A minibinder against a Streptomyces core-binding domain protein

The binder covered a mostly helical surface on a core-binding (CB) domain-containing protein from Streptomyces, where nonpolar side chains lay among arginines and acidic residues. The starting design, 77 residues long, met this surface mainly through its first and second helices. All structures and effects on binding described here were computed, and none was measured.

Target sequence: MAGYIEDRWLKKKKDPVTGRREKTARYGKGKRYKVAGIPGVRDRSFDVLEDAKAWLRRAATDEERGEFVDPRDGSIMLADYIATHWAPGRGGAPKTQDSQERRWRLHIVPHLGQLPLRSIAATDLRAFITKLESTVSSVDYQRGILSELSSILEAAVDDKRLARNPISS

Starting binder sequence: MKFDINLEDIKNPTVRLNIKLFLKEQPSFLEQVKGASPEKKEEIVKPEEDSVRFLKENYGEAKDLGQKILEELEKLK

Each trial mutated the working design, meaning the best binder so far, and was compared with it.

In trial 1, Y59S appeared to impair predicted binding. Binder Y59, in a loop, had hydrogen bonded to the backbone of target P110 and rested against Q114. The variant could not be placed with confidence. Serine keeps a hydroxyl but probably lacked the reach and packing surface of the ring. Y59 was retained.

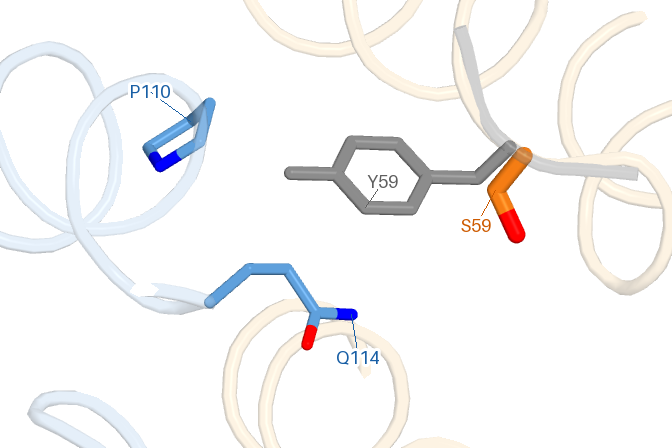
Y59S overlaid on the earlier pose near target P110 and Q114, with the old side chain gray, the new one orange and target residues blue. Each close-up shows one of several predicted models, with close polar atoms joined by dashes; the text follows the consensus of the predictions, so the two can differ.

Trial 2 combined K2N and N12Y, and the prediction came out better than for the working design. Binder loop position 2 had no stable contact before or after. At loop position 12, a hydrogen bond to target Q114 gave way to tyrosine packing against it. Binder T14 gained a backbone hydrogen bond to Q114 and binder N18 a hydrogen bond to target R105, while binder L55 and Y59 lost their contacts with target P110. N12Y was the likelier contributor given its location, but it was not tested alone. Both mutations were carried forward.

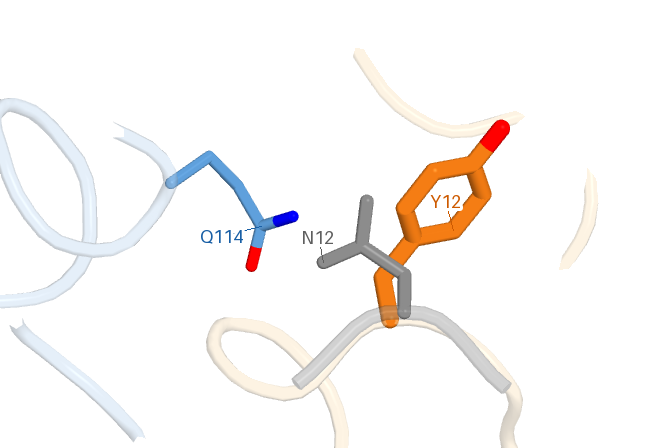
N12Y beside target Q114.

In trial 3, the F3L variant gained predicted strength over the working design. Neither side chain at this loop position touched the target consistently, but the binder shifted. Its P13 moved from target M77 and D80 to T84, its Y12 left target Q114, and its T14 gained packing against target A79 and a hydrogen bond to D80. The effect seemed indirect, and the contacts did not show why leucine caused it. F3L was kept.

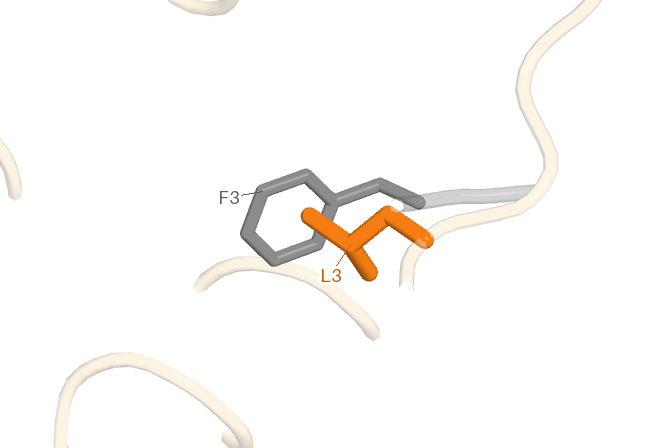
F3L, with no target residue close enough to be drawn.

In trial 4, F22Q with E48D was predicted to be very harmful to binding. Binder F22, in helix 1, had only grazed target R105, whereas E48, in helix 2, had formed salt bridges with target R102 and R105 and lain against L106. No reliable placement emerged. The shorter aspartate may have fallen short of the arginines, though losing the aromatic ring could also have mattered. Neither mutation was kept.

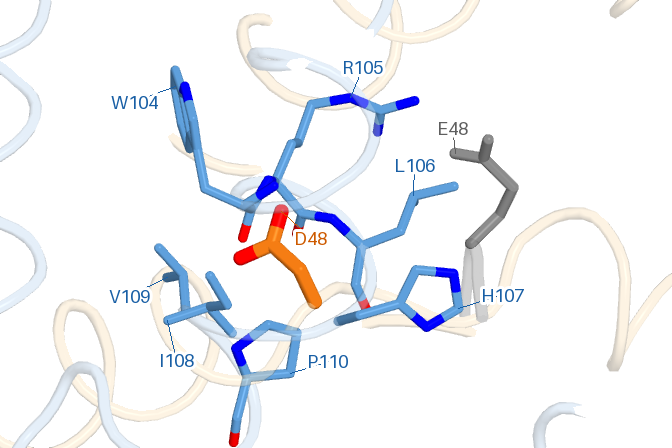
E48D overlaid on the earlier pose, beside target residues W104 through P110.

In trial 5, N18H with E48D appeared to impair predicted binding severely. Binder N18, in helix 1, had lightly touched target W104 and R105, and the variant's position was too uncertain to assign new contacts. The recurrence of E48D cast suspicion on shortening that acid, without clearing the histidine. The pair was dropped.

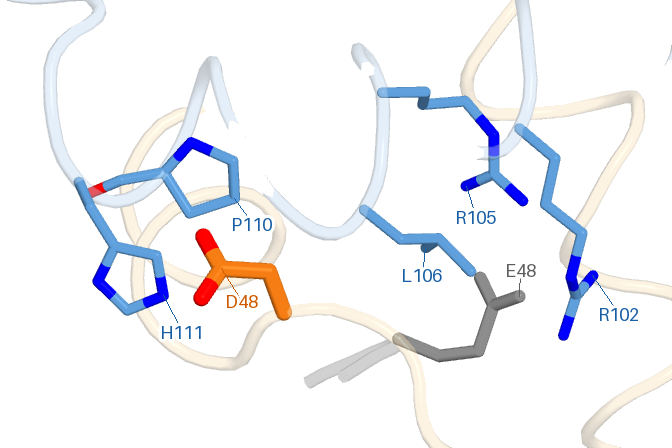
E48D overlaid on the earlier pose near target R102, R105 and L106.

Trial 6 paired N18Q with Q26L, and the prediction was far better than for the working design. Binder Q18 packed against target R105, which asparagine had only brushed, and binder T14 gained contact with target A83. Glutamine's extra methylene plausibly gave it the reach to lie along the arginine. Binder position 26 made no lasting target contact in either form, although leucine might have stabilized helix 1. The two effects could not be separated, and both mutations joined the working design.

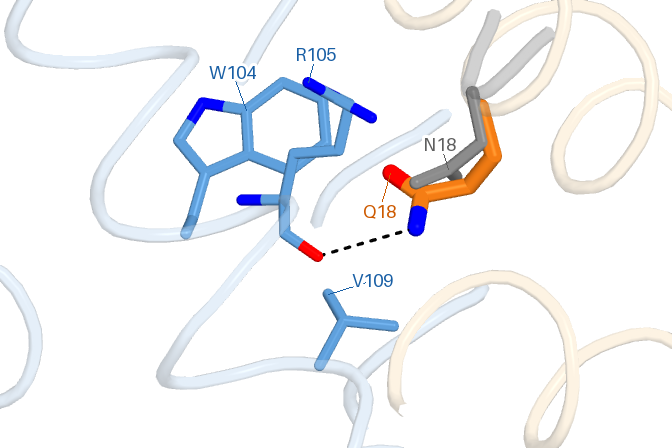
N18Q among target W104, R105 and V109.

In trial 7, the variant with Q18E and E48L lost much of the working design's predicted strength. Binder Q18 and E48 had both engaged target R105, and the variant had no dependable pose. Leucine could not form the salt bridge made by E48, and a new acid at position 18 apparently did not compensate. Both were discarded.

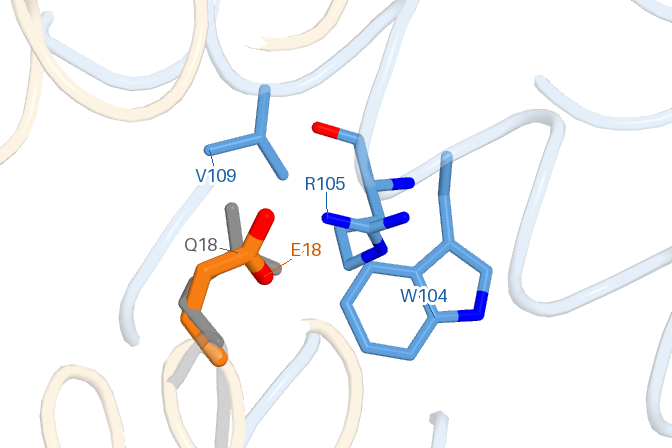
Q18E overlaid on the earlier pose near target W104, R105 and V109.

In trial 8, Q18W with L21Y was computed to be harmful to binding. Binder W18 still lay against target R105. One turn along helix 1, Y21 kept leucine's contacts with target E101 and W104 but lost R105. Binder E25 also came near the like charge of target E101, and binder D50 left target P110. The larger rings may have fitted this patch less well, and neither was kept.

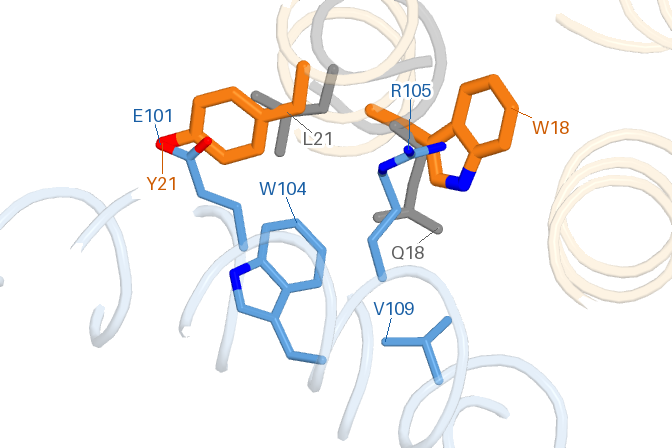
Q18W and L21Y with target E101, W104, R105 and V109.

In trial 9, D50S with Y59V appeared to weaken modelled binding sharply. Binder D50, in helix 2, had rested on target P110, and binder Y59 by now hydrogen bonded to target D80. The variant could not be positioned reliably. Valine's side chain cannot make that bond, and a need for tyrosine would agree with trial 1, though D50S may have contributed. The working design stood.

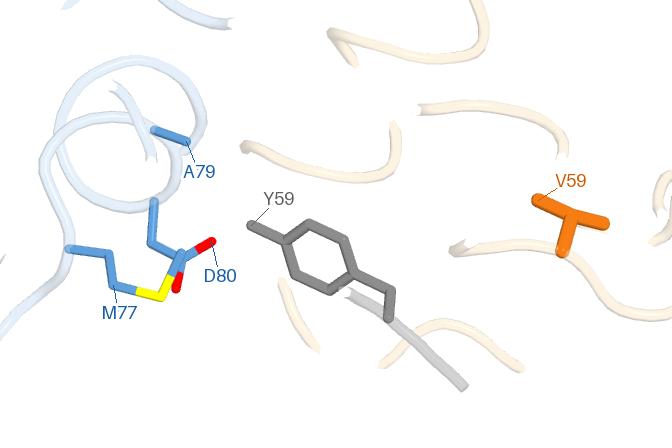
Y59V overlaid on the earlier pose near target M77, A79 and D80.

Trial 10 introduced E25D, and the prediction was about equivalent to that for the working design. Binder E25, in helix 1, had formed a salt bridge with target R102. Aspartate kept it, packed against R102 and also bridged to R105. The added contacts brought no clear benefit, suggesting that either acid suited these arginines. E25 stayed.

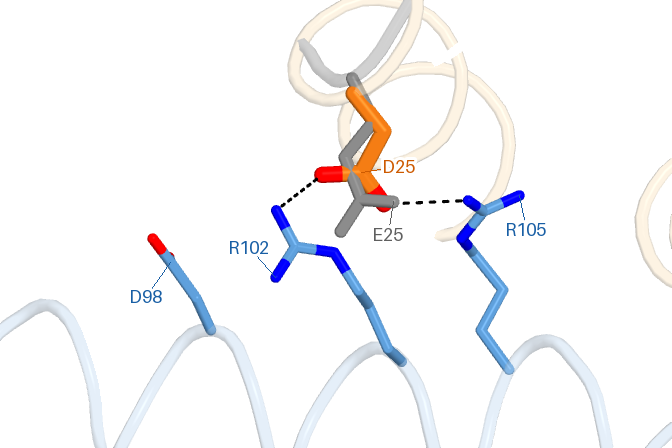
E25D with target D98, R102 and R105.

In trial 11, the variant carrying P13K and S51N lost a great deal of predicted strength. Binder P13, in helix 1, had sat against target T84, while lysine found no stable partner. In helix 2, S51 had skimmed target R105, L106 and P110, and asparagine packed against R105. Losing proline's contact and rigidity could explain the drop, as could a larger residue intruding beside R105. Neither was adopted.

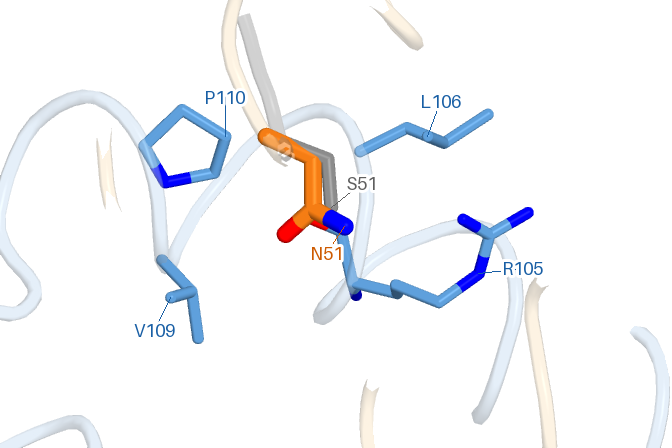
S51N with target R105, L106, V109 and P110.

In trial 12, L21K with F54Y was predicted to be highly detrimental to binding. Binder K21 formed salt bridges with target D98 and E101 but gave up leucine's contact with W104, and binder K24 lost its own bridge to E101. In helix 2, Y54 preserved phenylalanine's packing against target A79, V109, P110, G113 and Q114, adding hydrogen bonds to the backbone of G113 and Q114. The new polar contacts may not have repaid the lost nonpolar packing and the cost of taking polar groups out of water. The pair was rejected.

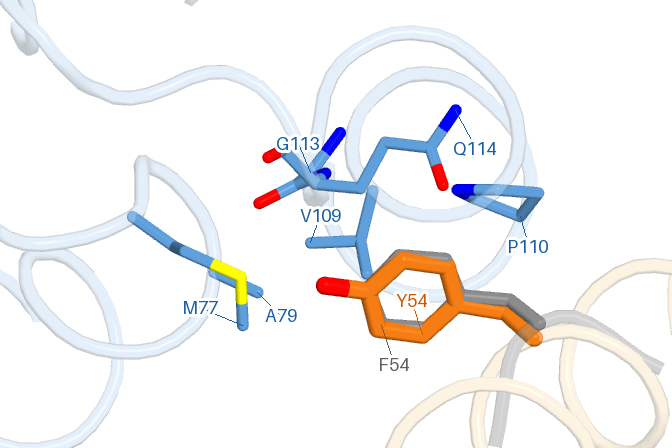
F54Y among target A79, V109, P110, G113 and Q114.

In trial 13, E43T appeared to have essentially no effect on predicted binding. Binder E43, in helix 2, had only just reached target S137, and threonine made no consistent contact. This edge position probably contributed little, and E43 remained.

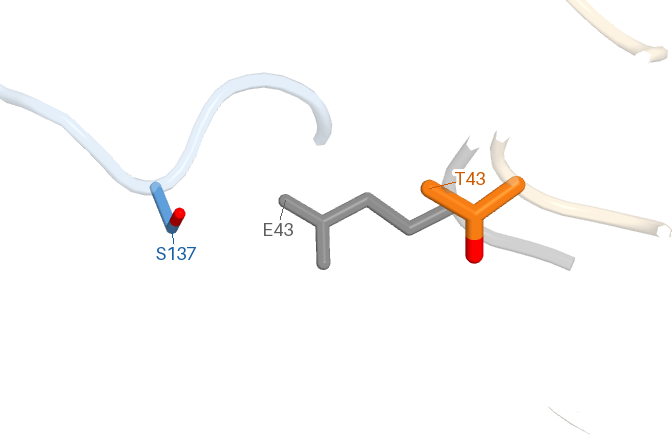
E43T near target S137.

Trial 14 tested D50Q, and the prediction was roughly level with the working design. Aspartate's packing against target P110 became glancing contact with P110 and H111. The charge at binder position 50 therefore seemed dispensable, which pointed toward Y59V in trial 9, although serine was never tested alone. D50 was retained.

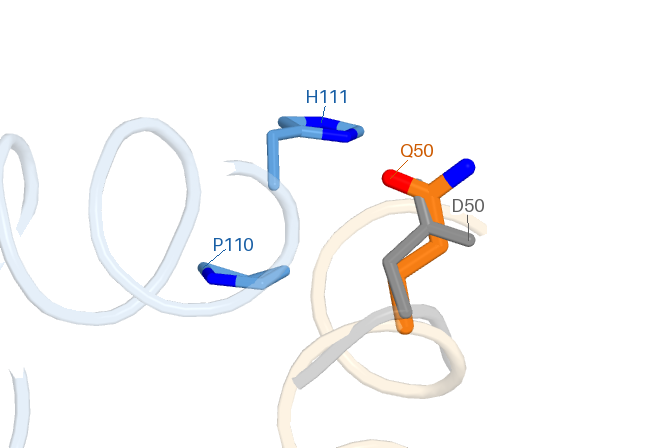
D50Q beside target P110 and H111.

In trial 15, the variant with Q18D and P47W fell far below the working design in predicted strength. Binder Q18 had lain along target R105, and binder P47, in helix 2, against target L106 and H107. No trustworthy pose was found. Aspartate may have been too short, or tryptophan too bulky for proline's place. Neither was carried forward.

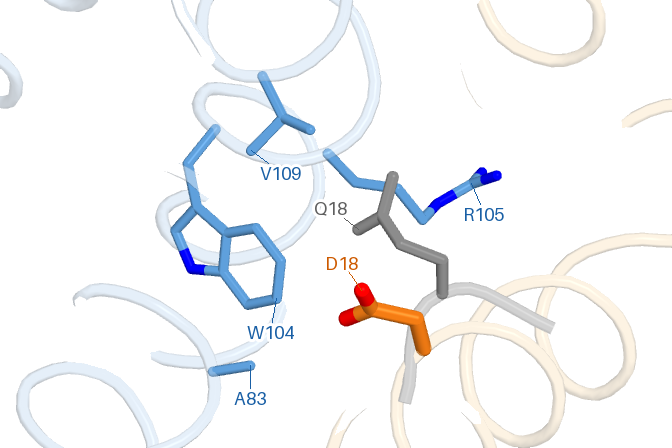
Q18D overlaid on the earlier pose near target A83, W104, R105 and V109.

In trial 16, K24A with E48G was computed to be very harmful to binding. Binder K24, in helix 1, had bridged to target D98 and E101, while binder E48 had paired with target R105 and packed against L106. The variant's placement was uncertain. Removing both charges probably cost those interactions, and glycine may also have loosened helix 2. Both mutations were dropped.

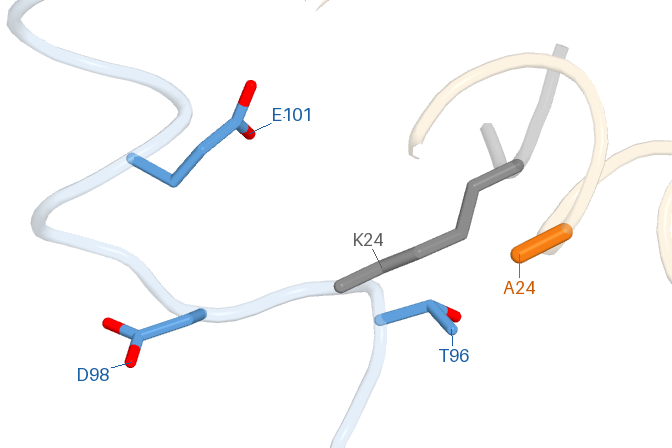
K24A with target T96, D98 and E101.

The best design overall came from trial 6 and carried K2N, F3L, N12Y, N18Q and Q26L. Its interface was modelled with confidence, and its predicted binding was far better than that of the starting design.

Final binder sequence: MNLDINLEDIKYPTVRLQIKLFLKELPSFLEQVKGASPEKKEEIVKPEEDSVRFLKENYGEAKDLGQKILEELEKLK

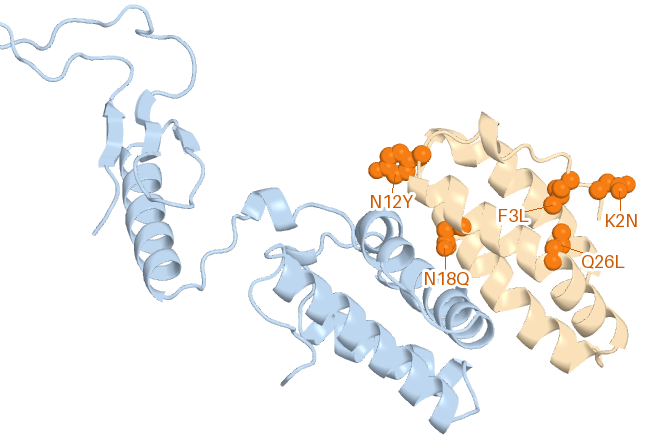
The final complex, with the target pale blue, the binder pale orange and side chains that differ from the start as orange spheres.

Against this target, the predictions favored nonpolar packing bordered by complementary charges. On binder helix 1, that meant leucines at 17 and 21 against target W104, proline at 13 against T84, threonine at 14 bonding to D80, and glutamine at 18 along R105. On helix 2, it meant proline at 47 against target L106 and H107, and phenylalanine at 54 on the patch around V109 and P110. The favored charges were lysine at 24 facing target D98 and E101, either acid at 25 facing R102, and glutamate at 48 facing R105. Single mutations supported tyrosine at 59, which ended beside target D80, and leucine at 3, away from the interface, while positions 43 and 50 tolerated the single changes tried.

The predictions disfavored small residues at binder position 59, replacement of P13, K24, P47 or E48, acids or rings at 18, and lysine or tyrosine at 21. Apart from position 59, these cautions rested on paired mutations, so individual blame remained uncertain. Extra salt bridges and hydrogen bonds did not in themselves improve predicted binding.